# Mutating an antibody Fv against a bacterial XRE family regulator

The site on this bacterial XRE family transcriptional regulator posed a problem of mixed charge. Arginines and a lysine lay among glutamates on helices around a short loop, so a side chain that complemented one residue risked repelling its neighbour. All structures and binding changes here came from computation, and none was measured experimentally.

Target: MSRPRIPVDTAKARALGETLREFRKELGLSQEEYAFRCGLDRTYVSGVERGVRNPTFQVICRFAATLDVNLESFFRQVDSRLDS

Starting Fv: VH: EVQLQQSGPELVQPGASVKISCKTSGYRSKYLNMHWVKQSHGKSLEWIGGIRSSYDEISYKQSFKDKATLTVDKSSSTAYMELNSLTSEDSAVYYCATEASDYWGQGTLVTVSA VL: DILLTQSPAILSVSPGERVSFSCRASQSVGFDLHWFQQRINGSPRLLIEYADMLDSGIPSRFSGSGSGTDFTLTINSVESEDIADYYCQQSNDLPWTFGSGTKLEIK

Antibody residues carry the prefix VH or VL and are numbered sequentially along each chain; unprefixed residues belong to the target. Each design was built on and compared with the current lead, initially the starting Fv.

## VH E99→A

VH E99, in CDR-H3, packed against and hydrogen-bonded to S30, close to the like-charged E33. With alanine, predicted binding was weaker, and the mutation was dropped. The complex could not be modelled reliably, but the S30 bond may have been worth more than any relief from repulsion.

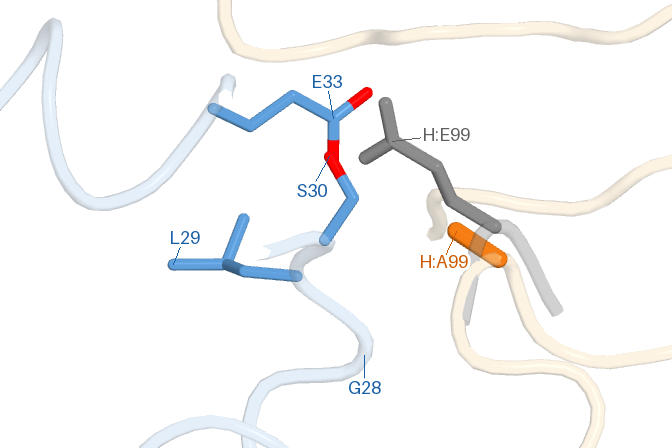
VH E99→A near G28, L29, S30 and E33, with the old side chain gray, the new one orange and target residues blue. These views use one predicted model apiece and draw its polar contacts as dashes; the discussion ignores those that don't recur across predictions.

## VH S29→T and VL D55→S

VH S29 (CDR-H1) hydrogen-bonded to the L27 backbone, and VL D55 (CDR-L2) formed a salt bridge with K25. The pair was predicted to be deleterious and was discarded. The binding geometry was too uncertain to interpret, although serine could not have kept the salt bridge.

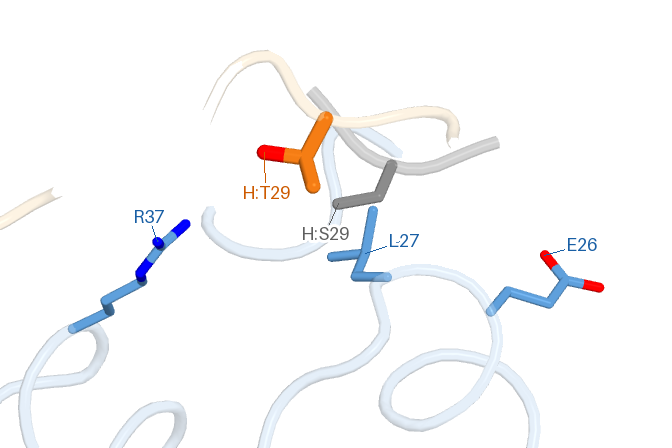
VH S29→T near E26, L27 and R37.

## VH A100→D

VH A100, in CDR-H3, only grazed R24, G28 and L29. Aspartate made predicted binding stronger, and this design became the current lead. VH D100 formed a salt bridge with K25, packed against G28 and made a backbone-to-backbone hydrogen bond with it. A short acid probably suited this spot by reaching the lysine while staying close to the loop.

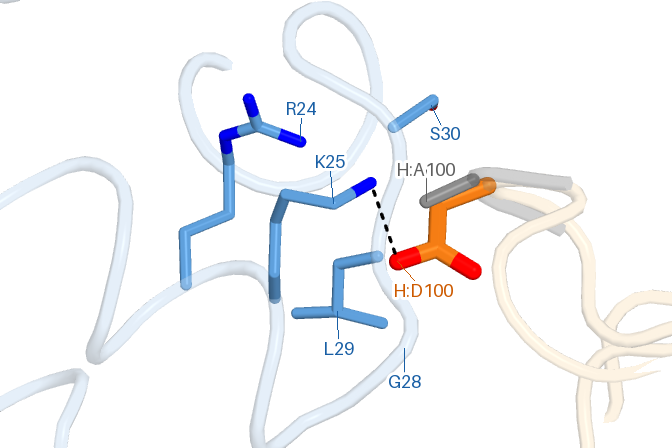
VH A100→D near R24, K25, G28, L29 and S30.

## VH Y55→E and VH D102→T

VH Y55 (CDR-H2) rested on F36, and VH D102 (CDR-H3) on K25. Together the mutations were predicted to be beneficial, and both were kept. VH E55 still touched F36 and paired with R37, though it lay near E33, while VH T102 hydrogen-bonded to K25. VH Y31 lost its hydrogen bond to R37. Either new polar contact could have supplied the gain.

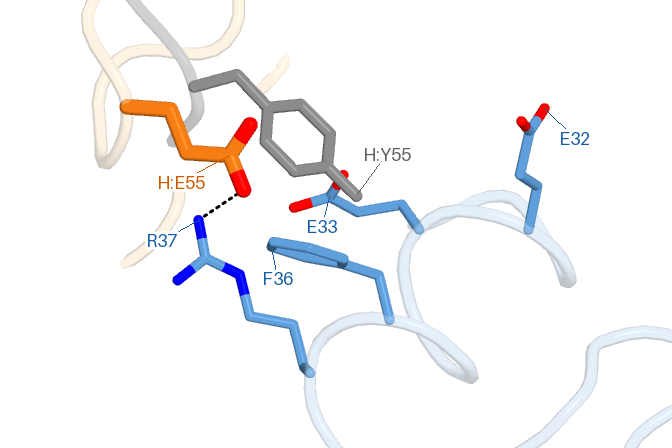
VH Y55→E near E32, E33, F36 and R37.

## VH E55→Y and VL D55→E

VH E55 touched F36 and paired with R37, while VL D55 paired with K25. Predicted binding was essentially unchanged, so the current lead stood. The restored tyrosine found no stable contact, but the longer VL E55 bridged both R21 and K25. A loss and a gain may have cancelled.

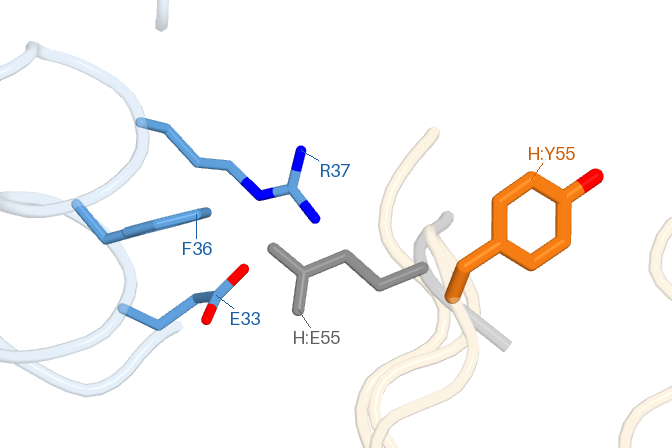
VH E55→Y near E33, F36 and R37.

## VL D32→N and VL D55→E

VL D32 (CDR-L1) formed a salt bridge with R42, and VL D55 another with K25. This combination gave stronger predicted binding and became the current lead. VL N32 scarcely reached R42, whereas VL E55 again engaged R21 and K25. Glutamate's extra reach was a plausible cause, though it was never tested alone.

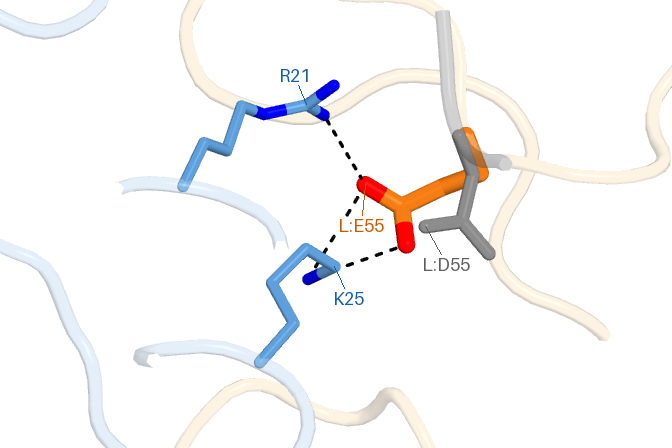
VL D55→E near R21 and K25.

## VH Y31→F and VH R52→S

VH Y31 (CDR-H1) lay against L27, L29 and R37, and VH R52 (CDR-H2) paired with E33. Predicted binding was weaker, and neither mutation was retained. Phenylalanine preserved the ring's packing, but serine left E33 almost untouched, suggesting that the lost charge pair mattered.

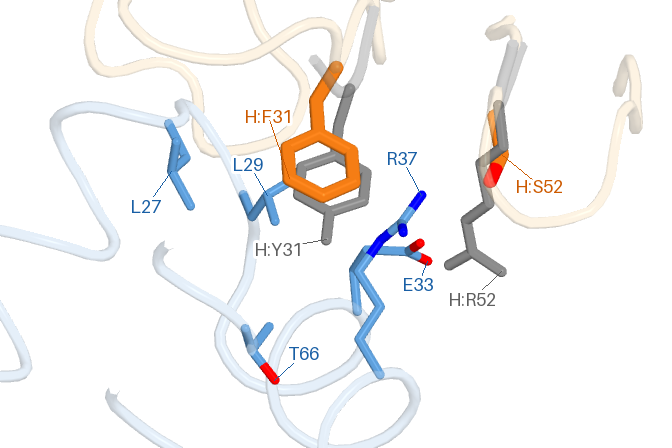
VH Y31→F and VH R52→S near L27, L29, E33 and R37.

## VH E99→A and VH D100→S

VH E99 hydrogen-bonded to the side chain and backbone of S30, and VH D100 paired with K25 and packed along the loop. The double mutation was predicted to be strongly deleterious and was rejected. Both positions kept only their backbone bonds to G28, which apparently could not hold the loop well without the acidic side chains.

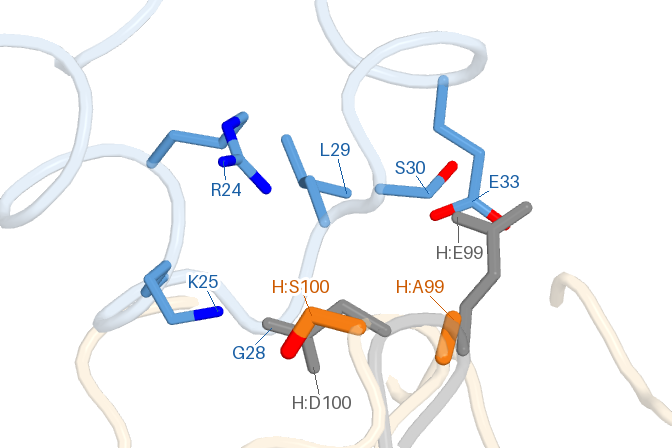
VH E99→A and VH D100→S near K25, G28, S30 and E33.

## VH N33→I and VL F31→D

VH N33 (CDR-H1) touched L29, while VL F31 (CDR-L1) had no persistent partner. Predicted binding was stronger, and both mutations entered the current lead. VH I33 packed against E33, and VL D31 formed salt bridges with R42 and R50. VL Y50 also gained packing on R42, although some VH contacts with L27 and E33 were lost. Placing an acid between two arginines probably helped, but its share could not be separated.

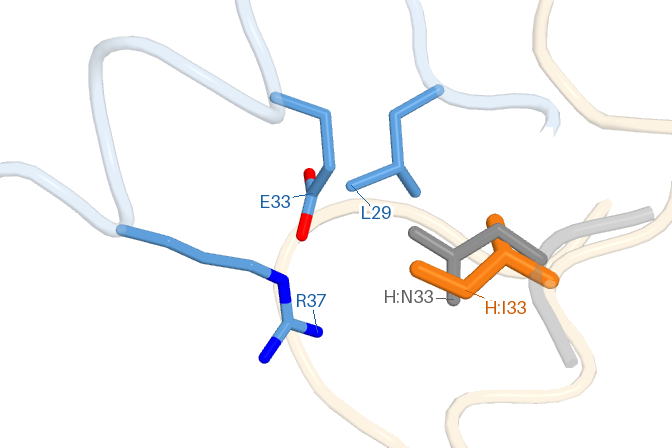
VH N33→I near L29, E33 and R37.

## VL E49→Y and VL D52→N

The framework residue VL E49 formed salt bridges with R21, R24 and K25, despite lying near the target's own E49. VL D52 (CDR-L2) paired with R50. Predicted binding became much weaker, and the current lead was kept. Tyrosine hydrogen-bonded to R21 and packed on K25, asparagine made no lasting contact, and VL D31 lost R50 as well. Neutral polar groups seemed poor substitutes for charge here.

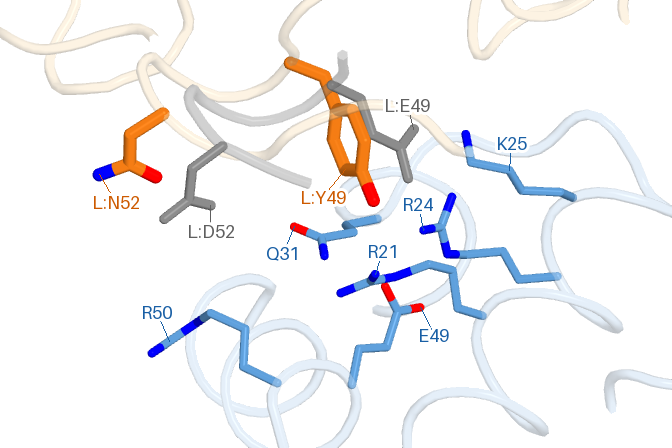
VL E49→Y and VL D52→N near R21, R24, K25 and R50.

## VH I33→D and VH D100→S

VH I33 packed against E33, and VH D100 engaged K25 and the G28–S30 loop. These mutations were predicted to be highly deleterious and were set aside. VH D33 gained a salt bridge with R37 but sat near E33, while VH S100 lost the bridge to K25. Repulsion, the missing lysine contact or both may have outweighed the new pairing.

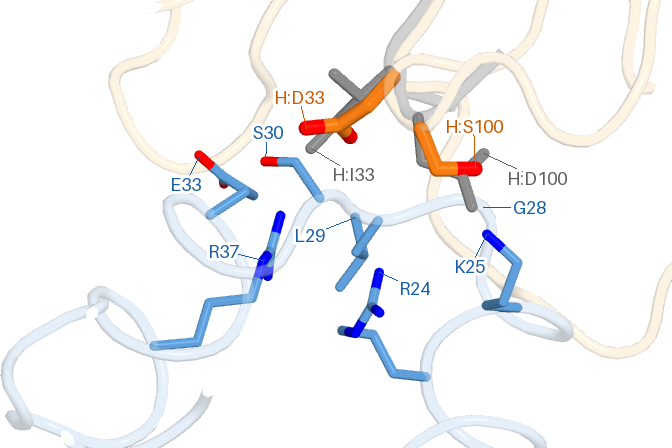
VH I33→D and VH D100→S near K25, G28, E33 and R37.

## VH T102→I

VH T102 packed against K25 and hydrogen-bonded to it. With isoleucine, predicted binding was far weaker, so threonine stayed. Packing survived, but the hydrogen bond disappeared, as did the VH D100 salt bridge to K25 and the VH R28 bond to the L67 backbone. A larger, nonpolar group probably disrupted the polar network around the lysine.

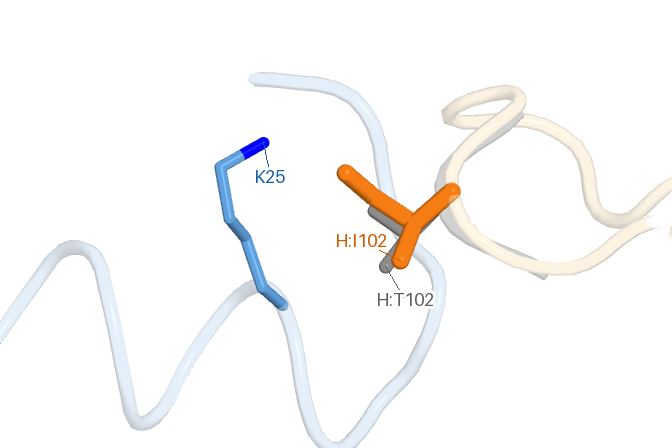
VH T102→I beside K25.

## VL D52→I

VL D52 formed a salt bridge with R50. Its replacement was predicted to be deleterious and was not adopted. Isoleucine made no consistent contact, which suggested that the charge pair contributed in its own right.

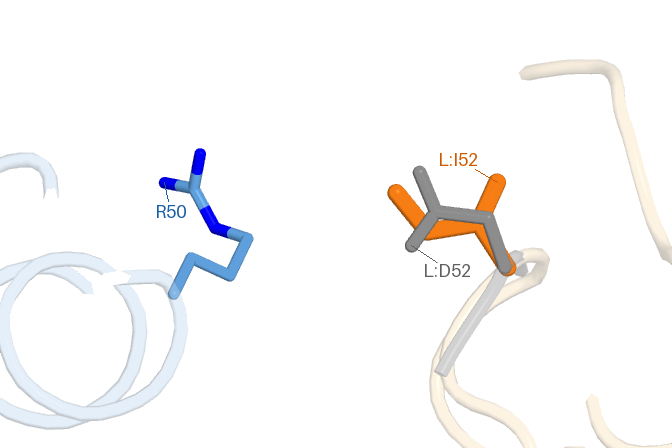
VL D52→I beside R50.

## VH S53→R and VL E49→Q

The backbone of VH S53 (CDR-H2) hydrogen-bonded to E33, and VL E49 bridged R21, R24 and K25. Predicted binding was markedly weaker, and the design was discarded. Arginine gained a salt bridge with E33 and packing on F36, but glutamine offered only a hydrogen bond to K25. Since glutamine closely matches glutamate in shape, lost charge was a likely contributor, though the bulky arginine may also have been costly.

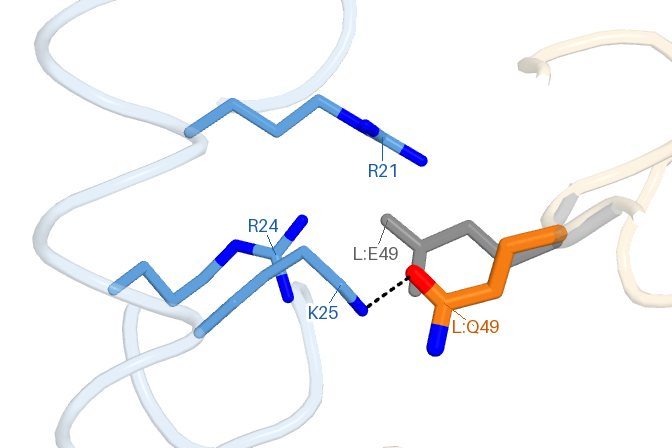
VL E49→Q near R21, R24 and K25.

## VH S53→T and VH D100→S

VH S53 bonded to E33 through its backbone, and VH D100 paired with K25. The result was weaker predicted binding, leaving the current lead in place. Threonine only brushed E33, F36 and R37. Serine still hydrogen-bonded to G28 but could not form the K25 salt bridge, so either mutation might have been responsible.

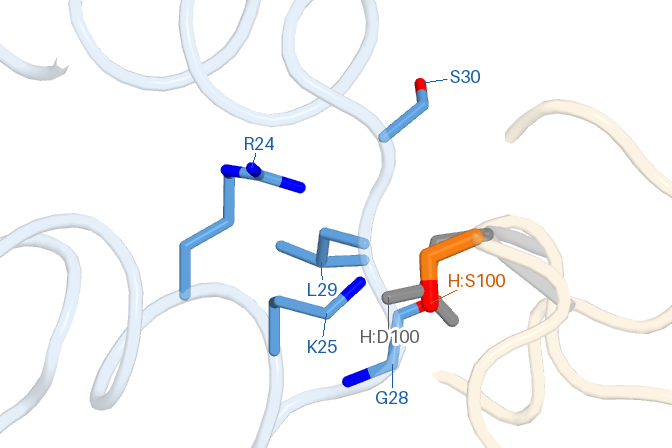
VH D100→S near R24, K25, G28, L29 and S30.

## VH S29→G and VL E49→Q

VH S29 rested against L27, and VL E49 paired with R21, R24 and K25. The combination was predicted to be deleterious and was dropped. Glycine gave up most of the L27 contact, and glutamine again bonded only to K25. VH D100 picked up a salt bridge with R24, apparently too little to compensate.

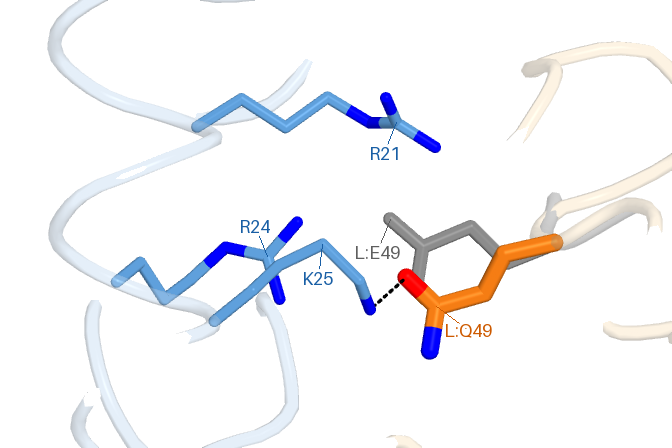
VL E49→Q near R21, R24 and K25.

## VH S29→V and VL L54→F

VH S29 packed against L27, and the backbone of VL L54 (CDR-L2) hydrogen-bonded to R21. Predicted binding was weaker, and neither mutation was carried forward. Phenylalanine kept the backbone bond, while valine lost steady contact with the target. Branching may have fitted poorly beside L27, though the contacts did not settle the cause.

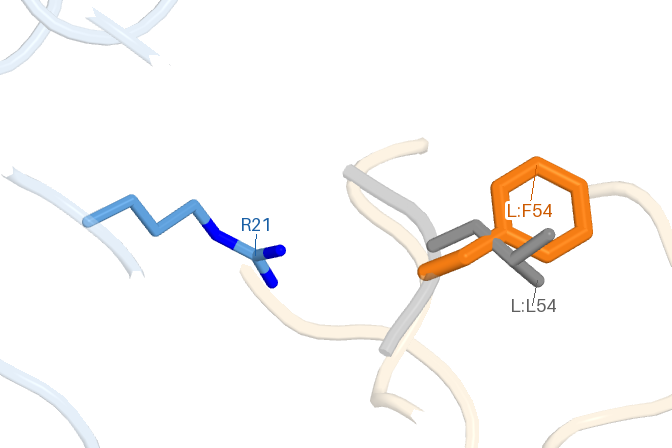
VL L54→F beside R21.

## The final design

The best design combined VH N33→I, Y55→E, A100→D and D102→T with VL F31→D, D32→N and D55→E. Its predicted binding was far stronger than that of the starting Fv, and its interface was modelled with confidence.

Final Fv: VH: EVQLQQSGPELVQPGASVKISCKTSGYRSKYLIMHWVKQSHGKSLEWIGGIRSSEDEISYKQSFKDKATLTVDKSSSTAYMELNSLTSEDSAVYYCATEDSTYWGQGTLVTVSA VL: DILLTQSPAILSVSPGERVSFSCRASQSVGDNLHWFQQRINGSPRLLIEYADMLESGIPSRFSGSGSGTDFTLTINSVESEDIADYYCQQSNDLPWTFGSGTKLEIK

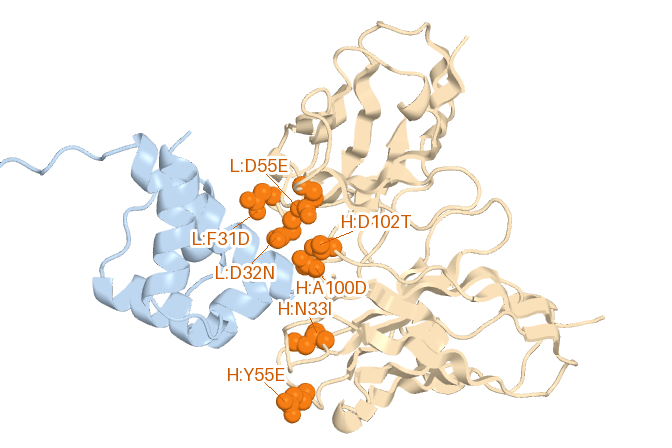
The final complex, with the target pale blue, the Fv pale orange and side chains that differ from the start as orange spheres.

## What the predictions favored at this site

The predictions favored acids facing the target's basic residues: VL E49 and VL E55 at the R21/R24/K25 cluster, VH D100 at K25, and VL D31 and VL D52 at the R42/R50 patch. K25 also preferred the small, hydrogen-bonding VH T102 to isoleucine. The G28–S30 loop was held by backbone bonds from VH E99 and VH D100, with the glutamate also bonding to S30. Packing came from an aromatic ring at VH 31 against L29 and R37, and from VL Y50 and VL M53 against Q31 and R21, respectively.

Evidence was firmest for VH 99, 100 and 102 and VL 52, which were each mutated alone; other preferences rested on paired mutations or modelled contacts. The changes to avoid were removing charge from VH E99, VH D100, VL E49 or VL D52, and placing a hydrophobic group at VH 102. More tentatively, the predictions favored keeping serine at VH 29 and VH 53, and disfavored an added acid at VH 33, beside the target's E33.